The surface that the binder covers on this Sel1 repeat family protein is built mostly from helices, with a few loops along its edge. It presents a nonpolar patch of leucine, methionine and aromatic side chains, bordered by a stretch of serines and threonines and by a region rich in lysine and arginine. The binder is a 94-residue miniprotein of three helices, the first two joined by a long acidic loop. All structures and binding outcomes described here are predictions, with no measurements behind them.

Target sequence: MIFAEERSSTTQFELGQMFRKAEPRSKDFSKAAEWFTHSAEHGYRKAQFKIGVMYARGLGVKCDYVRAYAWLKIAAAQGSHRAIVYLKKLASKMQIDQLSRGHVLARYYYQTYVAAFAT

Starting binder sequence: KKKKKDDDDDEFDRKLEDDDDDDDDDPPNDADGYSEEELEIMLNLMASVLSKMKITSPKSVKRYIKWTRLYLMLADALRRKRRRRGGSGGSSSQ

Predicted starting complex, target first:
Amino acid sequence: MIFAEERSSTTQFELGQMFRKAEPRSKDFSKAAEWFTHSAEHGYRKAQFKIGVMYARGLGVKCDYVRAYAWLKIAAAQGSHRAIVYLKKLASKMQIDQLSRGHVLARYYYQTYVAAFAT
Amino acid sequence: KKKKKDDDDDEFDRKLEDDDDDDDDDPPNDADGYSEEELEIMLNLMASVLSKMKITSPKSVKRYIKWTRLYLMLADALRRKRRRRGGSGGSSSQ
């Protein structure tokens, strides 16, 4: 499969938004999470924030603070102020081992999905 | 009785979600990066949501217009891919 990589992420983000903001009968957080994940994996900062919050709250996915932390951390590293604010709330709910795993996963996500890590 | 604390968390999260609606109006420009099959799947999903939208507020009008533009861009990209693939009878001019 070829790239849709740099630009396709914004269309995938908007599909996620469509399912998140749809009328109640069409709203589908599981589909929203799927499309936000596709977009987040293509490096799109807004999608990384969205999927991070969805994991933190268990919206459309099983609640997982470690994955939430990792997605929010890389969104914050790309300049998302909302992610920085949310991380403080989330970290206060996490155990020390969850934070350690979150840091490791965030490093992996950044290397994999942002591609510009210097560390 | 204990549910009162959870209401504050819900308001915080709702406030973050509302900030999302203030998108810059940068249109997606990545339609040509999708395969024909991917475009078909996306268009079907979008049509399902768009056909059920209720346009009752200025924000819902803005969303409808934005998402309809995206739908048309993807549909145009699909037509272009189909024309390239089946191009033997190609409309050579214009």

In the starting model, the binder's first helix lies against target Arg57, Arg82, Tyr86 and Lys89, and its acidic loop passes target Ser8 to Gln12. The second helix covers the nonpolar patch, formed by target Leu15, Met18, Phe19 and Trp35, while the third runs past target Thr11, Glu14 and Lys21. Every swap is made in the binder, and each mutant is built on and compared with the best design so far.

The first mutant, L45V+V49T, alters the second helix, where Leu45 rests against target Phe19 and Trp35, and Val49 against target Met18 and Phe19. With these swaps in place, the target is predicted to be engaged far worse than by the starting design. No reliable bound structure emerges. Shortening one side chain and giving the other a hydroxyl probably spoils the fit to a nonpolar surface, although the effects cannot be separated.

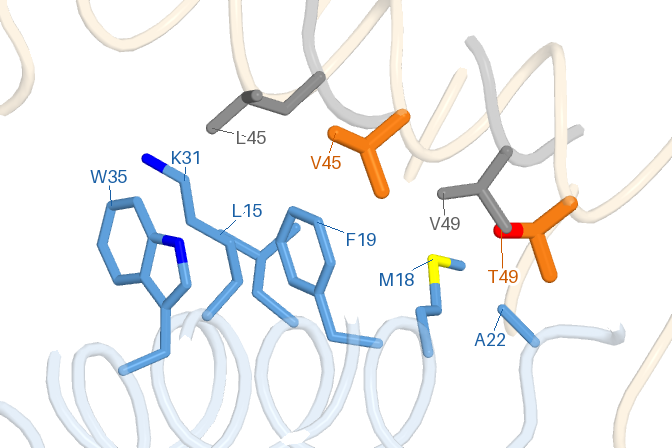
L45V+V49T, with old side chains in gray, new ones in orange, and target residues including Met18, Phe19 and Trp35 in blue. Each close-up shows one of several predicted models, with close polar atoms joined by dashes; the text counts only contacts that most of the models share.

Y34F+V49T combines the same threonine with a swap at loop residue Tyr34, which hydrogen bonds to the backbone of target Ser8 and touches target Thr11 and Gln12. For this mutant, the computed strength of binding shrinks sharply, and the binder again cannot be placed with confidence. The shared V49T is a natural suspect, but phenylalanine also lacks the hydrogen-bonding hydroxyl of tyrosine.

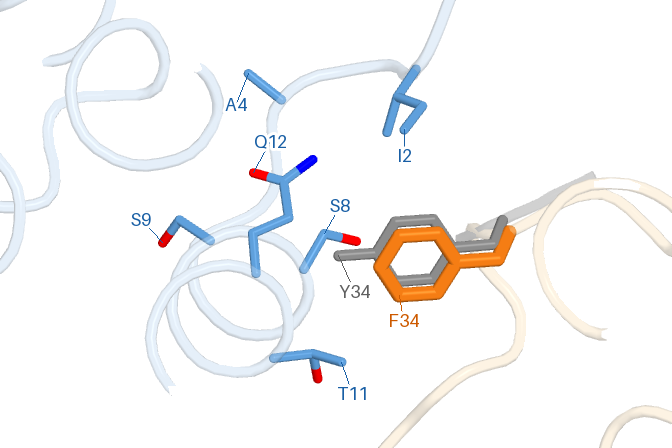
Y34F beside target Ser8, Ser9, Thr11 and Gln12.

V49L changes only the valine that meets target Met18 and Phe19. In terms of predicted binding, it makes the binder superior to the starting design, and it is carried forward. Leu49 keeps the same partners, while binder Leu50 now reaches target Met18, binder Glu17 meets target Val53, and binder Asp9 meets target Lys89. Binder Pro28 slips away from target Thr11. The longer nonpolar side chain presumably fills the patch more completely and settles the binder a little differently.

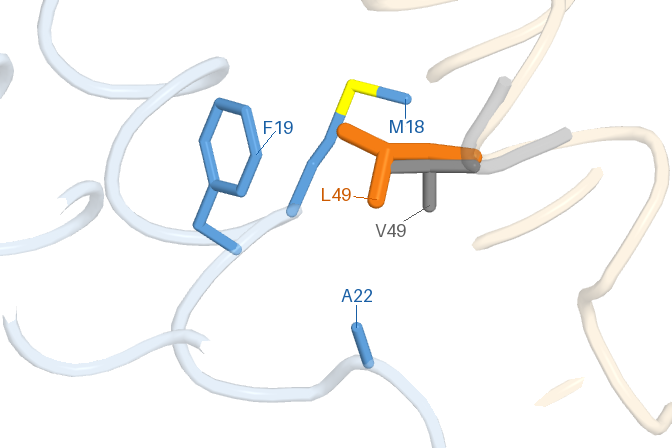
V49L with target Met18, Phe19 and Ala22.

P28T+M42F replaces a loop proline that only grazes target Thr10 and a second-helix methionine that lies on target Leu15 and Trp35. The pair seems to leave modelled affinity intact and is not kept. Thr28 hydrogen bonds to target Thr10, Phe42 adds target Thr11 to the methionine's partners, and binder Asp25 forms a salt bridge with target Lys46. Position 42 apparently accepts a ring, but the added contacts bring no net advantage.

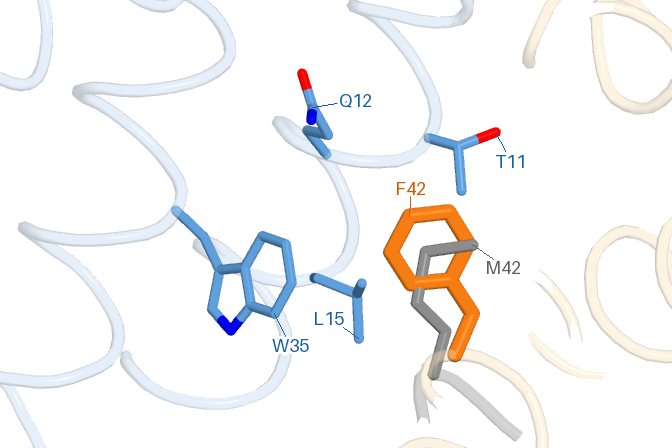
M42F among target Thr11, Gln12, Leu15 and Trp35.

F12L+K66F affects Phe12 in the first helix, which touches target Lys89, and Lys66 in the third, which lies against target Glu14 and forms a salt bridge with it. This mutant is expected to be a far looser binder than the best design so far. Its bound position is uncertain. Placing a nonpolar ring where a lysine balanced the target's carboxylate is a plausible cause, though F12L may contribute.

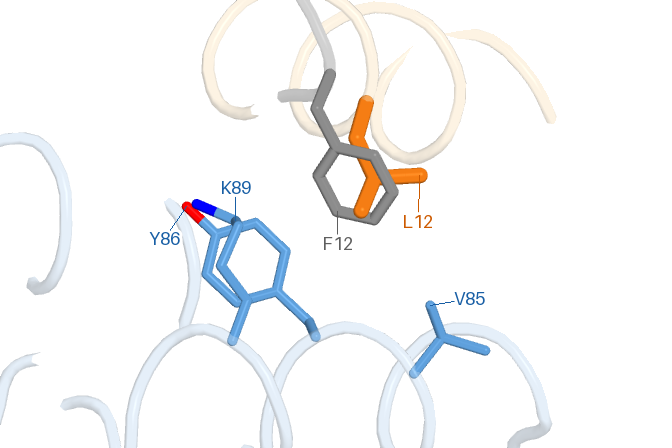
F12L near target Val85, Tyr86 and Lys89.

M46F+W67F changes both the second and third helices. Met46 contacts target Leu15 and Met18, while Trp67 hydrogen bonds to target Glu14 and also lies across Gln17, Met18 and Lys21. The predicted result is much poorer binding, with no dependable model of the complex. Phenylalanine cannot supply the indole's hydrogen bond, and it may be too rigid for a space occupied by flexible methionine. Either could account for the loss.

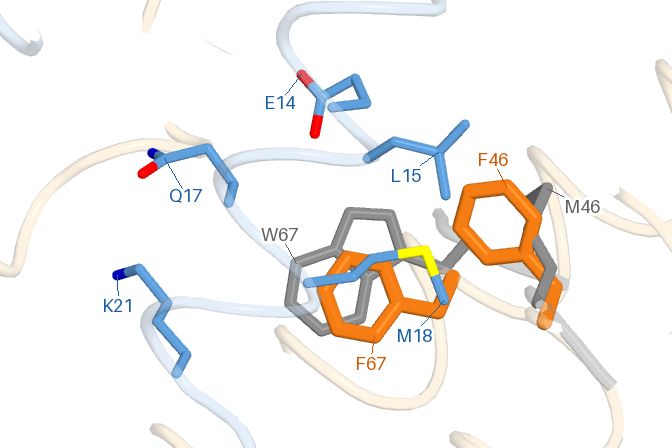
M46F+W67F laid onto the earlier design's pose, with target Glu14, Leu15, Gln17, Met18 and Lys21.

P27D replaces a loop proline that has no lasting contact with the target. With it in place, the modelled target is engaged worse than by the best design so far. Asp27 merely brushes target Thr10, while binder Asp9 leaves target Lys89 and binder Asp19 loses a backbone hydrogen bond to target Arg82. The effect seems indirect, perhaps because this version of the loop relies on the proline for its shape.

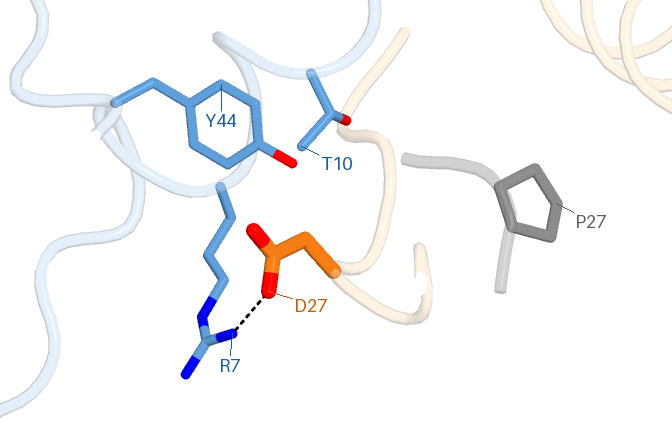
P27D with target Arg7, Thr10 and Tyr44, the old binder laid onto the new pose.

L50E changes the second-helix leucine that leans on target Met18. For this mutant, predicted binding strength falls steeply. Glu50 makes no stable contact, and the backbone hydrogen bond from binder Asp19 to target Arg82 disappears. A carboxylate is costly to withdraw from water, so it is probably a poor cover for the target's methionine.

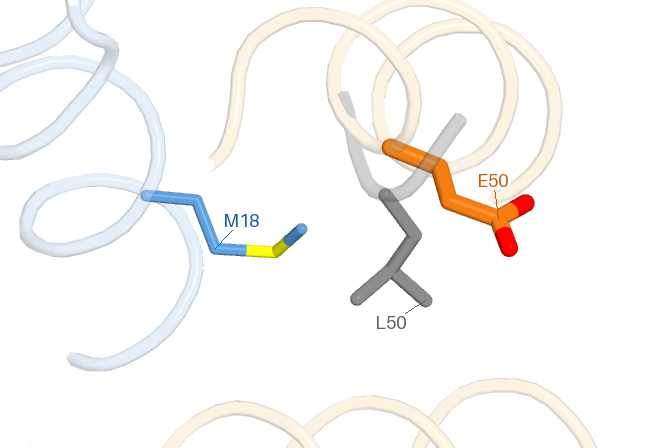
L50E next to target Met18.

P28E+Y34P alters the loop at Pro28, which skims target Thr10, and at Tyr34, which hydrogen bonds to the backbone of target Ser8 and rests against Ser8, Thr11 and Gln12. In computed binding, the mutant is far inferior to the best design so far, and no trustworthy arrangement is found. Proline removes the ring and hydroxyl of Tyr34 and restricts the backbone, which may unseat the loop. The added charge at position 28 could also play a part.

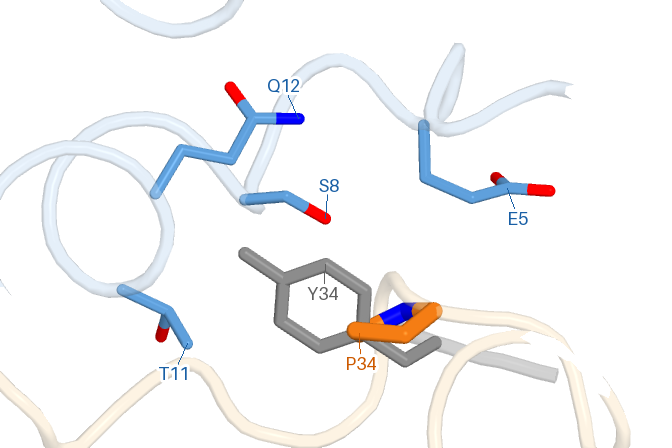
Y34P with target Glu5, Ser8, Thr11 and Gln12.

E17S shortens a first-helix glutamate that forms a salt bridge with target Arg20 and touches target Val53. Predicted affinity seems about unchanged, and the swap is not kept. Ser17 gives up those contacts but hydrogen bonds through its backbone to target Lys50, and binder Asp25 pairs with target Lys46. Either the original salt bridge contributes little or the new interactions compensate for it.

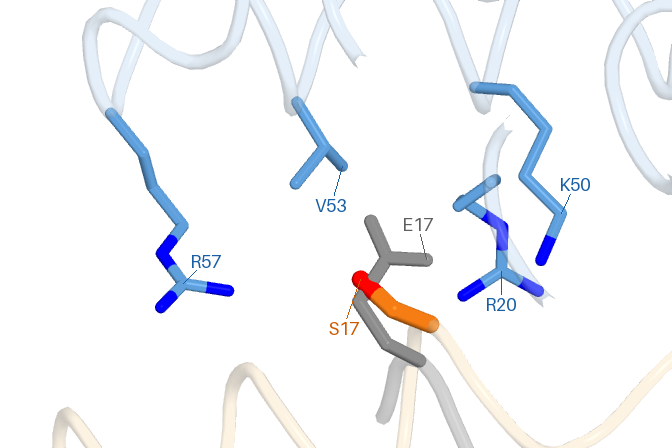
E17S facing target Arg20, Lys50, Val53 and Arg57.

R63V replaces a third-helix arginine that lies against target Lys21, bringing like charges close together. The model makes this a far looser binder than the best design so far. Val63 holds no persistent contact, and binder Lys66 fits less closely against target Glu14, although binder Asp23 gains a salt bridge to target Arg45. The long arginine may give more in packing than it costs in repulsion, and branched valine may also unsettle the helix.

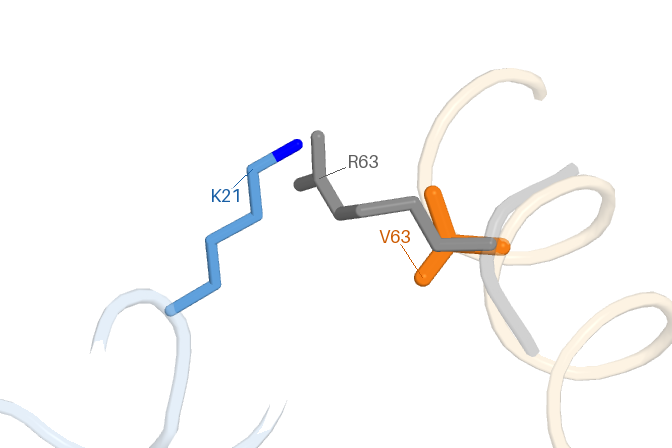
R63V opposite target Lys21.

E17Y+N29D changes the glutamate that meets target Arg20 and Val53, together with a loop asparagine that has no regular partner. The predicted result is improved binding, and both swaps join V49L in the best design so far. Tyr17 lies against target Arg20, Lys50, Val53 and Met54, with a backbone hydrogen bond to Lys50. Asp29 nestles against target Ser8 and Thr11, hydrogen bonding to the backbone of Ser9, Thr10 and Thr11 and to the Thr11 side chain. Binder Asp24 and Asp26 also engage target Lys46, while some first-helix contact with target Tyr86 is lost. A ring suits nonpolar groups and the hydrocarbon stems of basic residues, and a carboxylate suits the free backbone amides at the start of a helix, so either swap or both may be responsible.

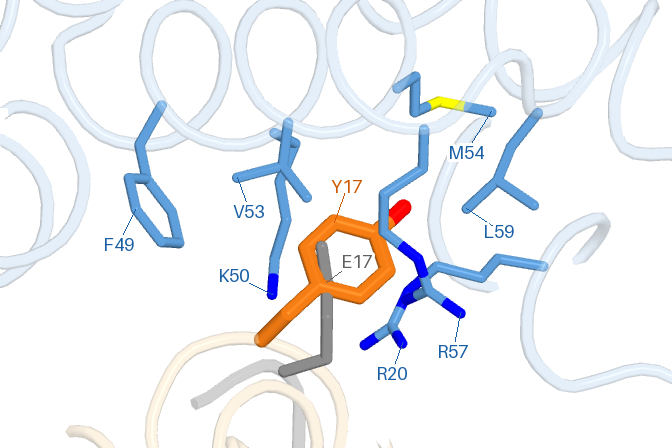
E17Y among target residues including Arg20, Lys50, Val53 and Met54.

P27D is now made in this new background, where Pro27 lightly touches target Thr10. With it in place, the target is predicted to be engaged about as well as by the best design so far, which stays unchanged. Asp27 makes the same marginal contact. The earlier penalty may be absent because Asp29 now helps to hold the loop.

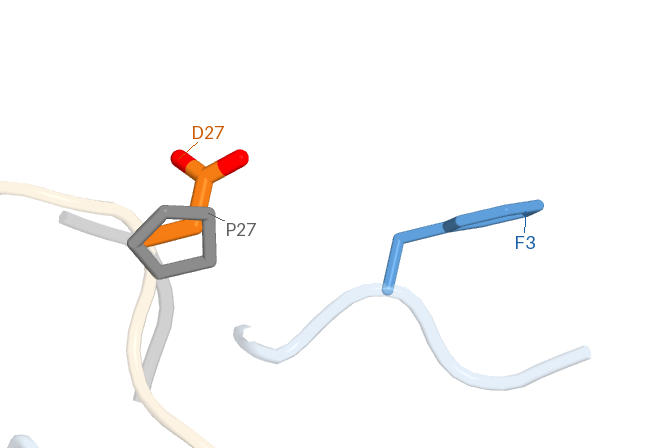
P27D shown with target Phe3.

P27D+A31G replaces that proline near target Thr10 along with Ala31, a loop residue without sustained target contact. For this mutant, the expected strength of binding shrinks. Neither new residue gains a partner, while binder Asp24 loses its backbone hydrogen bond to target Lys46 and binder Asp29 draws away from target Ser8. Since P27D alone is tolerated here, the glycine, by itself or with the lost proline, probably leaves the loop too flexible.

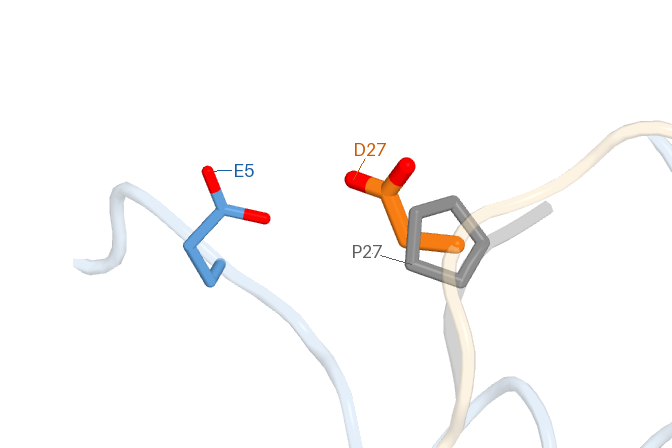
The P27D swap of P27D+A31G, with target Glu5.

F12G+K52R removes a ring that rests on target Tyr86 and Lys89 and replaces a second-helix lysine at the fringe of target Glu23 and Ser26. In predicted binding, the mutant is on par with the best design so far, and it is not adopted. Gly12 loses the ring's contacts, and Arg52 stays as peripheral as the lysine. Phe12 thus appears dispensable here, which casts further suspicion on K66F in the earlier F12L+K66F mutant.

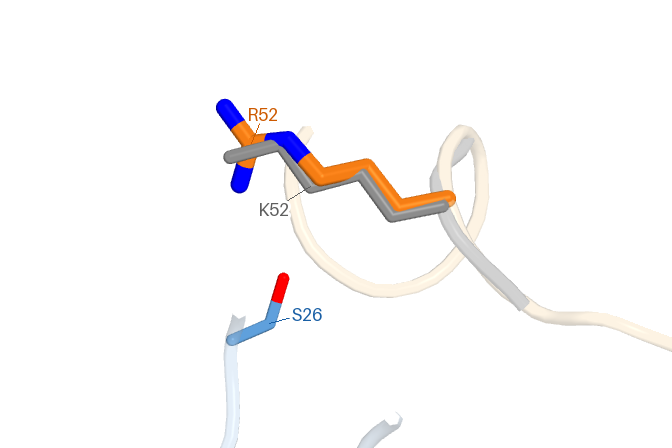
K52R beside target Ser26.

Y17G+P27D replaces the tyrosine lying against target Arg20, Lys50, Val53 and Met54, as well as the proline that skims target Thr10. The pair seems to diminish computed affinity. Gly17 scarcely reaches target Arg20 and Lys50, Asp27 remains marginal, and binder Asp20 loses its salt bridge to target Lys21. Given the tolerance for P27D alone, the likely cause is the missing ring, perhaps compounded by glycine's weak preference for helices.

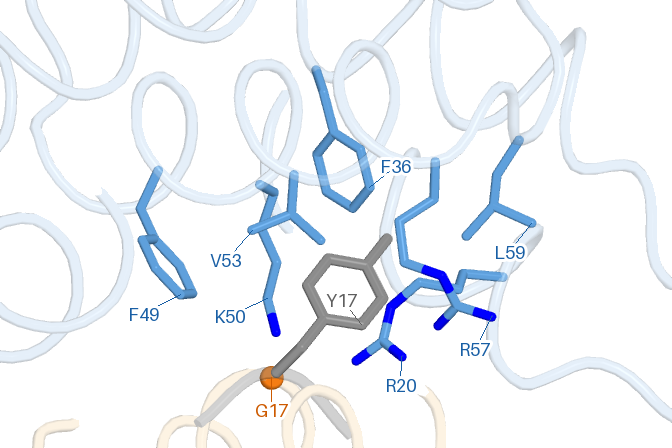
Y17G with target residues including Arg20, Phe49, Lys50 and Val53.

D29T+M42Y changes the aspartate that holds target Ser8 to Thr11 and the methionine that covers target Thr11, Leu15 and Trp35. The mutant is predicted to be a looser binder than the best design so far. Tyr42 retains the methionine's partners, but Thr29 makes only a hydrogen bond to target Thr10. Target Thr11 gains a hydrogen bond from binder Tyr34 and loses contact with binder Leu74. Loss of the aspartate's network is the more likely explanation, although M42Y cannot be excluded.

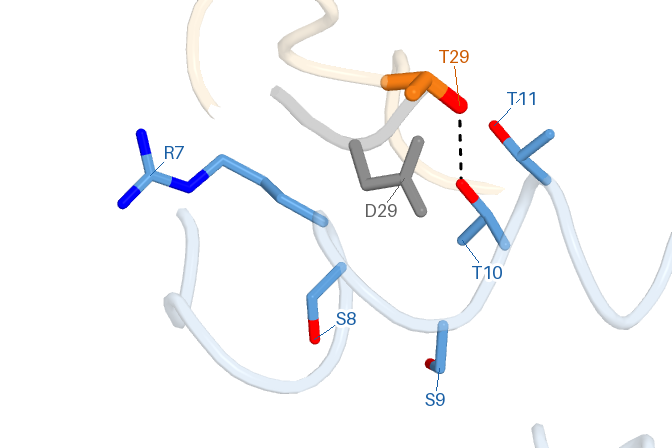
D29T alongside target Arg7, Ser8, Ser9, Thr10 and Thr11.

M42Q+K66F replaces the same methionine, on target Thr11, Leu15 and Trp35, and the lysine paired with target Glu14. The computed result is much poorer binding, and the complex cannot be modelled with confidence. Both swaps plausibly mismatch their surroundings, putting a polar amide on the nonpolar patch and a nonpolar ring beside a charge.

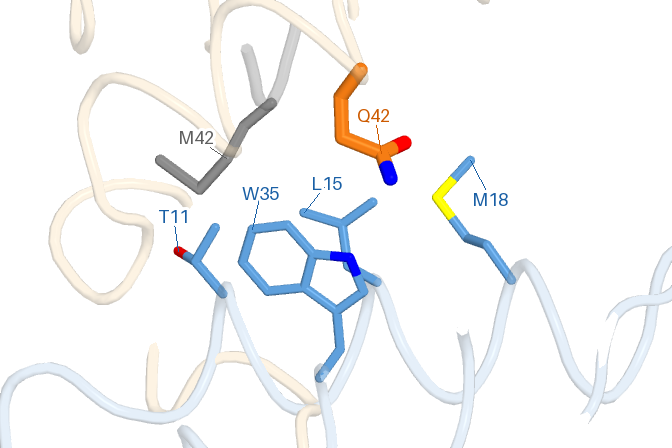
M42Q laid onto the earlier design's pose, with target Thr11, Leu15, Met18 and Trp35.

The best design overall is E17Y+N29D+V49L. It is predicted to bind far better than the starting design, and its interface is modelled with confidence.

Final binder sequence: KKKKKDDDDDEFDRKLYDDDDDDDDDPPDDADGYSEEELEIMLNLMASLLSKMKITSPKSVKRYIKWTRLYLMLADALRRKRRRRGGSGGSSSQ

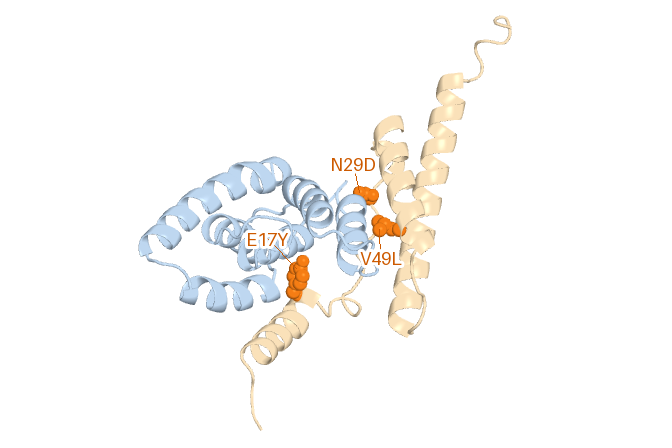
The whole final complex, with the target in pale blue, the binder in pale orange, and side chains that differ from the start as orange spheres.

Taken together, the predictions favor a binder whose second helix covers target Leu15, Met18, Phe19 and Trp35 with nonpolar side chains at positions 42, 45, 46, 49 and 50. Single swaps support leucine at 49 and 50 most directly. On the third helix, they favor keeping Arg63 against target Lys21 despite the like charges, and, on the weaker evidence of paired swaps, Lys66 and Trp67 as polar partners for target Glu14. They also favor the combination of tyrosine at binder position 17, against target Val53 and Met54, with aspartate at 29, against the backbone of target Ser9 to Thr11, while binder Tyr34 stays in place nearby. The ring at binder position 12 appears to matter little. The changes to avoid are polar or charged groups on the nonpolar patch, loss of the partners of target Glu14 and Lys21, and added flexibility in the acidic loop.